Biochemist: The target is a response regulator receiver protein from Candidatus Halobonum tyrrellensis.

Target sequence: MLIVDDDPGVRDLHAAFLDPDYRVVTADTGDRALDLFDATVDVVLLDRQLGRSTGREVLDRIRDRGFDCRVAMVSALPFDADVADAPIDDYLTKPVSREQLAGTVDRLLARDGRGRRRTGRSDPSAR

Starting nanobody: DVQLVESGGGLVQPGGSLRLSCAASESLSSLGPMAWYRQGPGEQRELVAVITSFDQTAYADSVKGRFTISRDNAKNMVYLLMSNLRPEDTAVYYCNRNRRDPWGQGTQVTVSS

Folding the sequences together gives this model.
């Protein structure tokens, strides 16, 4: 999966949330993201603001190349008309918890029949 | 296997109001953003309103200031409050998550004098 965010702290944090269960590649710019992108990328976590470019521009270029990977936008900006009808699969507003991010990725992969596996988890439920 | 069931449509006069409801078979928090779309006769479905998991909203320009989308996670319901209805709002209204198949049957709204 690919994480695109120009904030190194956010990028490292989100990678750490997912890294135990997924292979994660990160990019700090839209141009770098498009250089790293190929048909093997299943999920993109995409910031709307990427310094010199926008996440919407990156999304449009991914879709123009004919890729239909799952895209979740992850942004400090409120959801608005600029992205309301964009071909995205989810929208998360920063700050994002581990549960929110992992849960979103799990849902996006399950739609493709690509569920992740959890190992060693026991249910501590209060039966 | 999420089921989304639309209701609350009807015949209303111009200037009137309706509240549409969308019942979800699963937790809304697990579904992500929810939206209302509409389709007039011979037209493509257009986005009307979207609400995120964190209650952020966006609206089509044609309905801004007249329509309000909301969600109730405890009831697994998404609502569309439509006010000051106009004849051009006549359409079948659909609840959906991010334009995914399958679509529900929708609920008809008819605005006629």
């Amino acid at each position: 999966m690919l994480i695109v965010d120009d904030d190194p702290g956010v990028r490292d944090l989100h990678a750490a949330f997912l890294d135990p269960d997924y292979r994660v590649v990160t990019a700090d710019t839209g141009d770098r993201a498009l250089d790293l992108f190929d048909a093997t990328v299943d999920v993109v976590l995409l910031d709307r603001q990427l310094g010199r470019s926008t996440g919407r521009e990156v999304l449009d270029r991914i879709r123009d190349r004919g890729f239909d990977c799952r895209v979740a936008m992850v942004s400090a900006l409120p959801f608005d008309a600029d992205v309301a009808d964009a071909p995205i699969d989810d929208y998360l507003t920063k700050p994002v918890s581990r549960e929110q991010l992992a849960g979103t990725v799990d849902r996006l992969l399950a739609r493709d029949g690509r569920g992740r596996r959890r190992t060693g988890r026991s249910d501590p439920s209060a039966r | 296997d999420v089921q989304l069931v639309e209701s609350g449509g009807g015949l209303v006069q111009p200037g009137g109001s309706l509240r549409l409801s969308c019942a979800a078979s699963e937790s809304l928090s697990s579904l992500g953003p929810m939206a209302w779309y509409r389709q007039g006769p011979g037209e493509q479905r257009e986005l009307v309103a979207v609400i995120t998991s964190f209650d952020q909203t966006a609206y089509a320009d044609s309905v801004k200031g007249r329509f309000t989308i909301s969600r109730d996670n405890a009831k697994n319901m998404v609502y569309l409050l439509m006010s000051n209805l106009r004849p051009e709002d006549t359409a079948v209204y659909y609840c959906n998550r991010n334009r995914r198949d399958p679509w529900g049957q929708g609920t008809q709204v008819t605005v006629s004098s």

Structural biologist: The structures and binding effects here may be plausible, but all are computed, not measured.

Biochemist: Numbering sequentially along each chain, the first candidate is N98R in the nanobody's CDR3, where asparagine hydrogen-bonds to the backbone of target I88. What happens?

Structural biologist: Predicted binding is weaker, and the complex cannot be modelled reliably. Arginine is probably too long to make that close backbone contact.

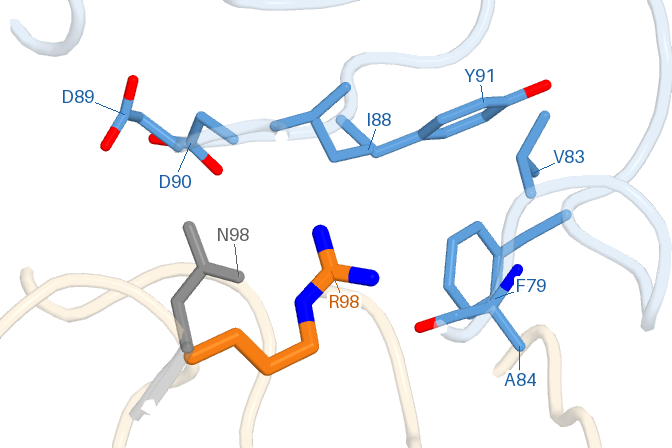
N98R overlaid on the earlier pose near target I88 and D89, with the old side chain gray, the new orange and the target blue. Each close-up shows one of several predicted models, with close polar atoms joined by dashes; a bond that most other predictions lack is treated as absent in the text.

Biochemist: What about A58V in CDR2? The alanine rests against target F79 and D80.

Structural biologist: The predicted effect is positive. Valine keeps those contacts and adds target A81 and A84, likely filling out a largely nonpolar patch. This becomes the running best.

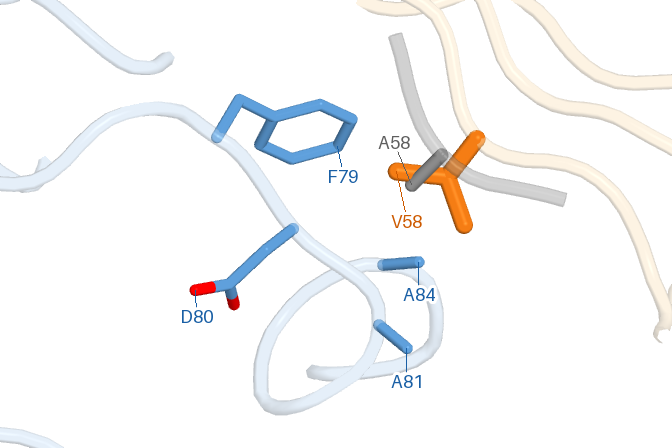
A58V with target F79, D80, A81 and A84.

Biochemist: Next is D55L, at a CDR2 aspartate with no consistent target contact.

Structural biologist: It ranks about level with the running best. Leucine finds no lasting partner either, and the mutation is not kept.

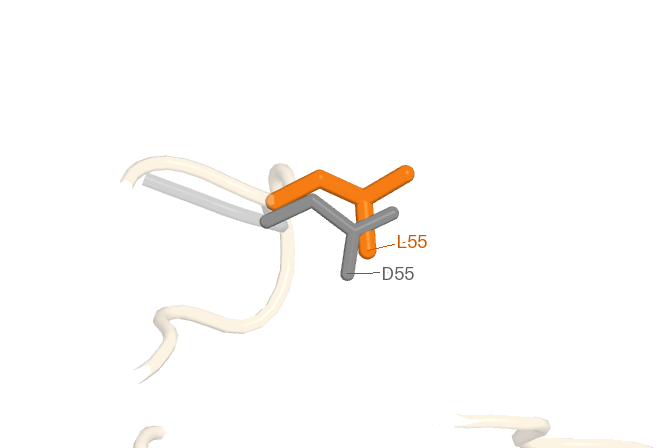
D55L, with no target residue close enough to draw.

Biochemist: And R100K in CDR3? The arginine forms a salt bridge with target D89 but lies near the positive target residues R70 and R111.

Structural biologist: It is predicted to be harmless, with no gain, so arginine stays. Lysine loses the bridge and the proximity to R111, remaining near R70. Perhaps lost attraction and reduced repulsion cancel.

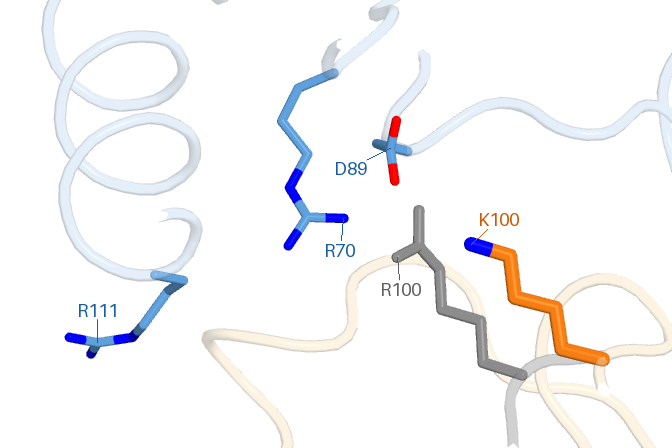
R100K with target R70, D89 and R111.

Biochemist: How does N98R fare with V58 present? Here the asparagine touches target P87 and bonds to the I88 backbone.

Structural biologist: It scores far below the running best, with no dependable binding geometry. The site seems too tight for a long, charged side chain.

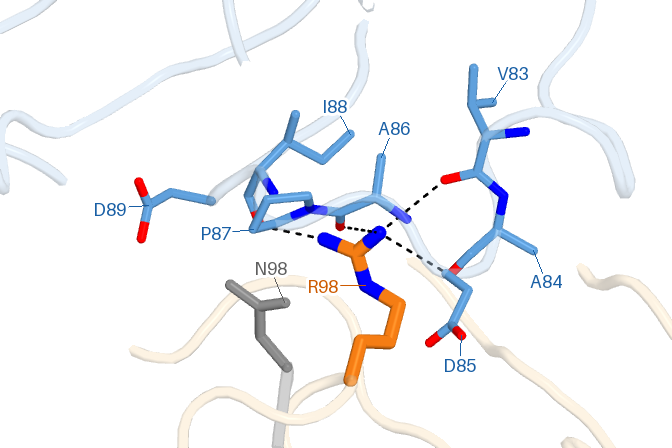
N98R with target P87, I88 and D89.

Biochemist: N98Y puts an aromatic ring at the same contact with target P87 and I88.

Structural biologist: The predicted effect is strongly negative, and the nanobody's placement becomes uncertain. Tyrosine can hydrogen-bond, but its hydroxyl probably sits too far out to replace the asparagine amide.

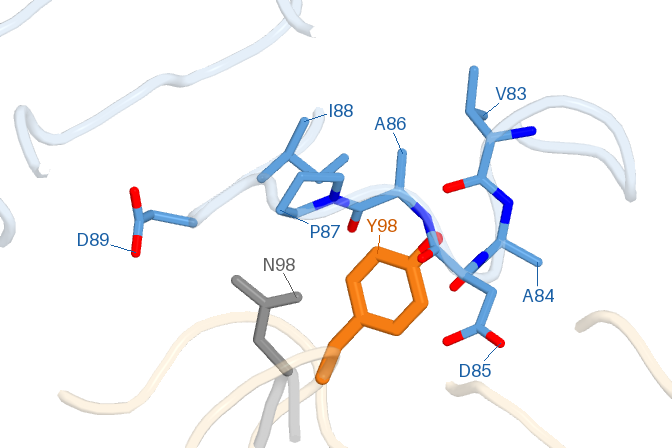
N98Y overlaid on the earlier pose near target P87 and I88.

Biochemist: In CDR1, the proline lies against target D89 and D90. What does P33G do?

Structural biologist: Predicted binding is stronger, making this the running best. Glycine forms a backbone-to-backbone hydrogen bond with D89. Nanobody S30 and S53 also gain hydrogen bonds involving backbone, to target R70 and D90 respectively. Removing the proline ring frees a backbone NH and likely lets the loop settle closer.

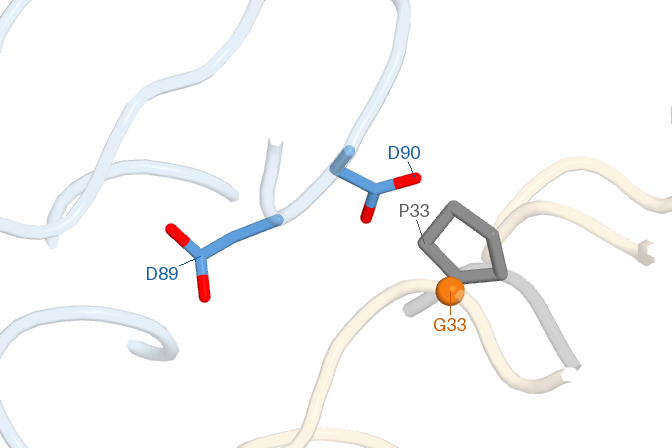
P33G with target D89 and D90.

Biochemist: Then S53Q in CDR2, where serine holds target D90 through backbone and side-chain hydrogen bonds?

Structural biologist: That ranks much worse. Glutamine gives up D90 and bonds to target R107 instead, apparently a poor trade. Serine's short reach seems suited to the nearby carboxylate.

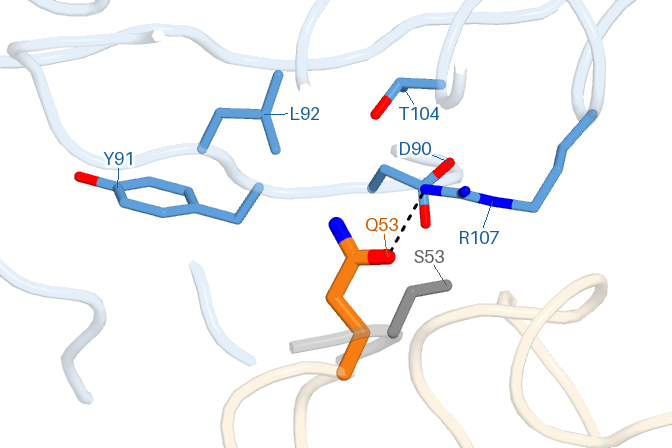
S53Q with target D90 and R107.

Biochemist: V58A restores alanine where valine contacts target F79, D80, A81 and A84.

Structural biologist: It is predicted to be very harmful. Alanine retains only F79. Nanobody R100 comes against target R70, while S30 loses its bond to that residue. The result supports the idea that valine's extra bulk fills this patch.

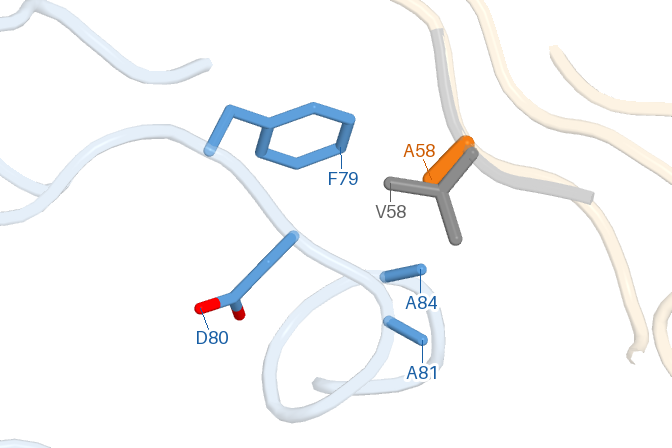
V58A with target F79, D80, A81 and A84.

Biochemist: What of R99W, at the CDR3 arginine that forms a salt bridge with target D85?

Structural biologist: Predicted binding is far weaker. Tryptophan makes no persistent contact, and the bond from nanobody S30 to target R70 disappears too. A neutral ring presumably cannot replace the charge pairing.

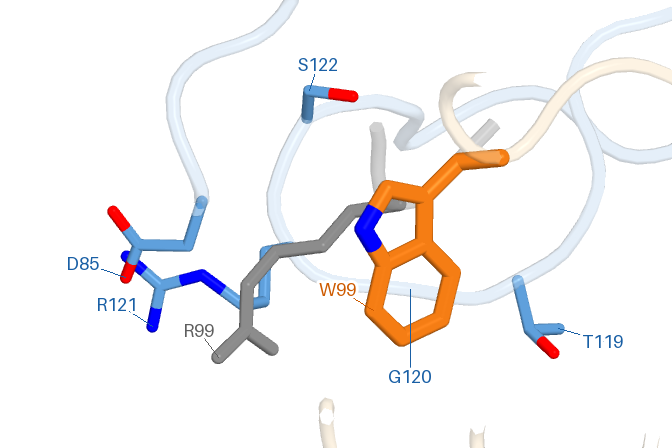
R99W with target D85 and residues T119 to S122.

Biochemist: F54L changes the CDR2 phenylalanine lying against target L92 and Q100.

Structural biologist: This candidate scores below the running best. Leucine keeps L92 but loses Q100, and nanobody S30 lets go of target R70. The broader ring probably spans this surface more fully.

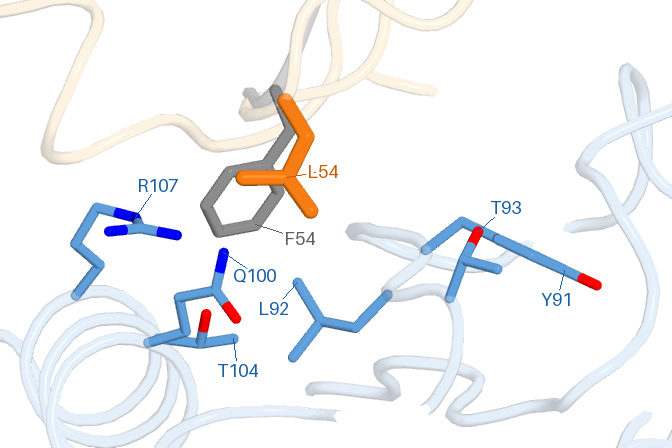
F54L with target L92 and Q100.

Biochemist: How about N98L? The asparagine now touches target P87 and I88 and bonds to the backbone of both.

Structural biologist: The predicted effect is sharply negative, with no trustworthy arrangement of the complex. Leucine is close to asparagine in size but its side chain cannot hydrogen-bond, suggesting that the amide matters as well as the fit.

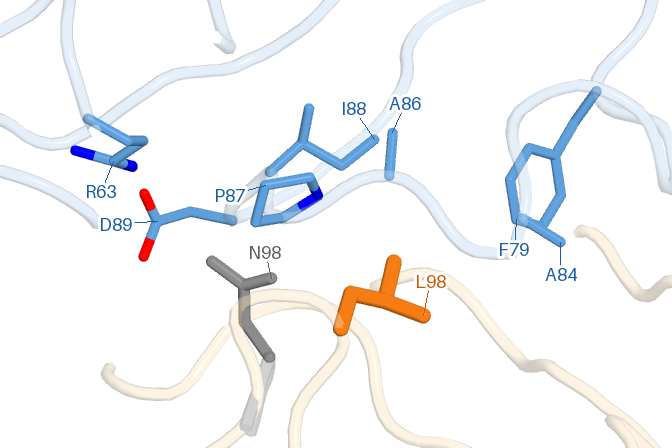
N98L with target P87 and I88.

Biochemist: And R100Y? In the running best, this arginine forms salt bridges with target D68 and D89, near target R63 and R70.

Structural biologist: It ranks far worse, and no convincing docking emerges. Since lysine was tolerated earlier, even without a bridge, the position may need positive charge or a flexible chain more than any particular pairing.

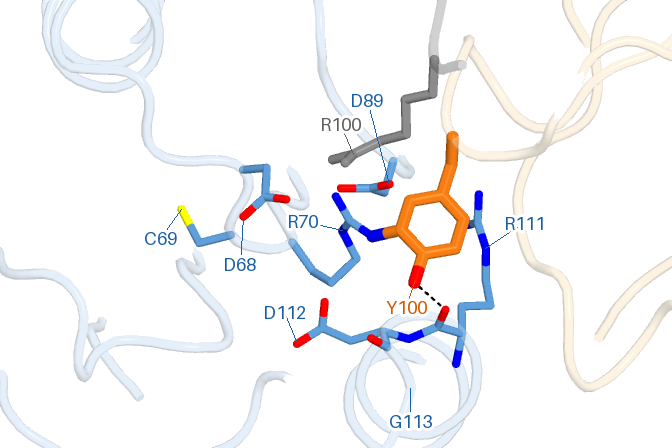
R100Y with target D68, R70 and D89.

Biochemist: N98Y comes up with G33 in place, replacing the asparagine bonded to the backbone of target P87 and I88.

Structural biologist: Predicted binding is again much weaker, and the binding mode is unresolved. The CDR1 change apparently does nothing to accommodate a ring here.

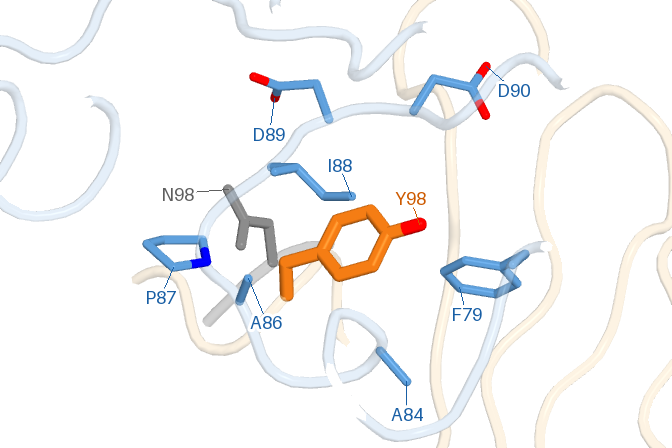
N98Y with target P87, I88 and D89.

Biochemist: What about D55L on this background? The aspartate still has no regular partner on the target.

Structural biologist: This time it is predicted to be helpful and joins the running best. Leucine makes no stable contact either, so the contacts don't explain the gain. Given the earlier neutral result, I would read it cautiously.

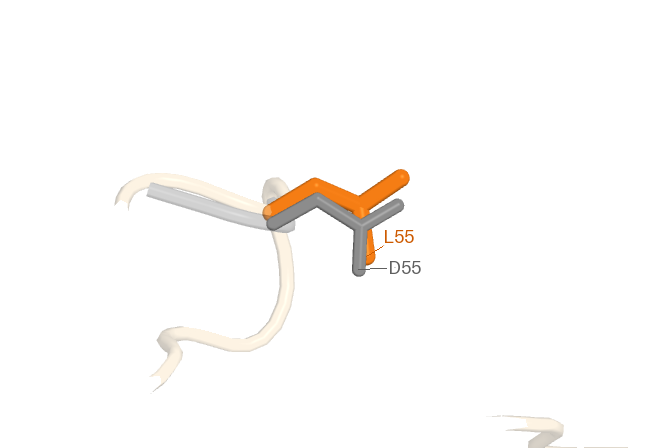
D55L, with no target residue within drawing range.

Biochemist: Next, F54I, replacing the ring that contacts target L92 and Q100.

Structural biologist: It scores far below the running best, and the complex cannot be placed with confidence. Like leucine, isoleucine lacks the flat ring, and its branching near the backbone may fit more awkwardly still.

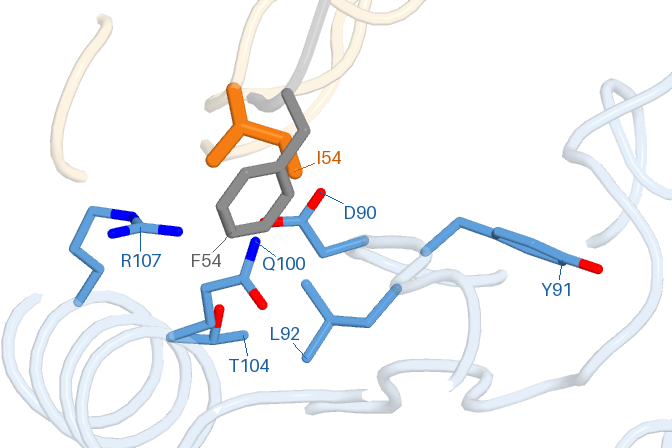
F54I with target L92 and Q100.

Biochemist: T57I changes a CDR2 threonine that only grazes target F79.

Structural biologist: Predicted binding is essentially unchanged, so threonine stays. Isoleucine is just as peripheral to F79. Nanobody R100 gains hydrogen bonds to the backbone of target D68 and C69, without an evident net benefit.

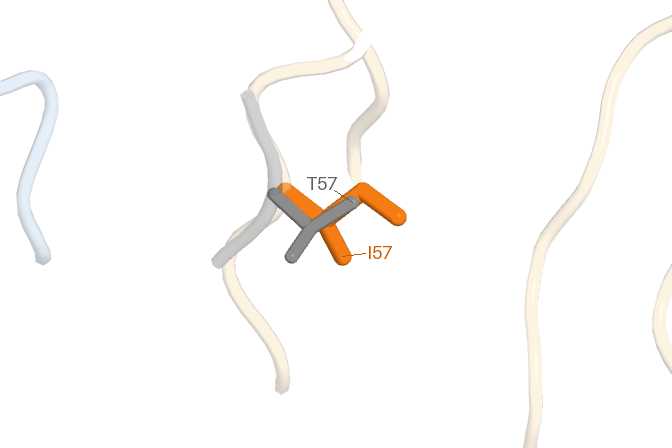
T57I, with no target residue near enough to show.

Biochemist: And S53K, at the serine hydrogen-bonded to target D90?

Structural biologist: The predicted effect is strongly negative, leaving no reliable model of the complex. Lysine might seem to suit an aspartate but, like glutamine, it probably overshoots, and it may bring positive charge toward target R107.

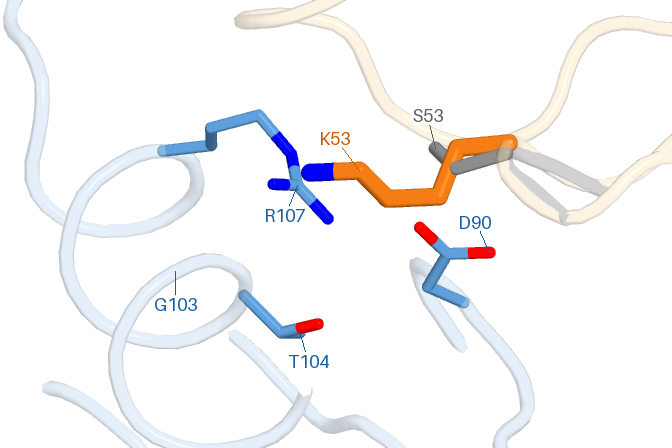
S53K overlaid on the earlier pose near target D90 and R107.

Biochemist: Which design comes out best overall?

Structural biologist: The one carrying P33G/D55L/A58V. It ranks far better than the start, though its predicted interface is only moderately confident.

Final sequence: DVQLVESGGGLVQPGGSLRLSCAASESLSSLGGMAWYRQGPGEQRELVAVITSFLQTVYADSVKGRFTISRDNAKNMVYLLMSNLRPEDTAVYYCNRNRRDPWGQGTQVTVSS

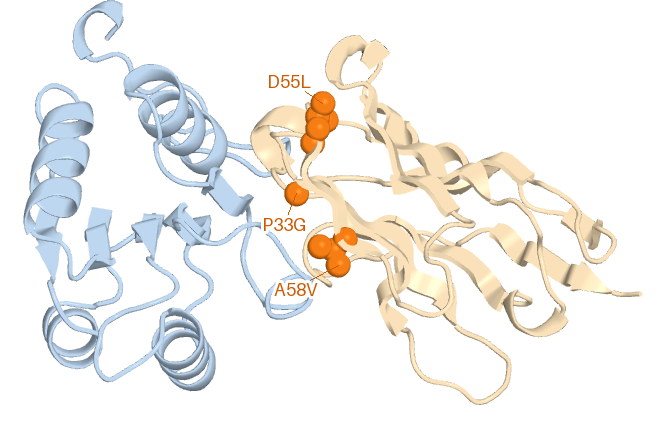
The final complex, with the target pale blue, the nanobody pale orange and side chains that differ from the start as orange spheres.

Biochemist: So what does this target want from a binder?

Structural biologist: The predictions favor nonpolar cover over target F79 and A84, supplied by nanobody L47, V50 and V58, with valine preferred to alanine at 58. They also favor an aromatic ring at nanobody 54, against target L92 and Q100.

Along target P87 to D90, they favor small residues that hydrogen-bond at close range: glycine at nanobody 33, serine at 53 and asparagine at 98. Nanobody R99 supplies the charge partner for target D85. Position 100 of the nanobody accepts arginine or lysine, although its salt bridges vary between models and are absent from the final one. Nanobody 55 and 57 lie at the margins and tolerate the hydrophobic residues tried.

The predictions argue against proline at nanobody 33, long side chains at 53, aliphatic replacements at 54, bulky or nonpolar ones at 98, and aromatic rings in place of the positive charges at 99 and 100.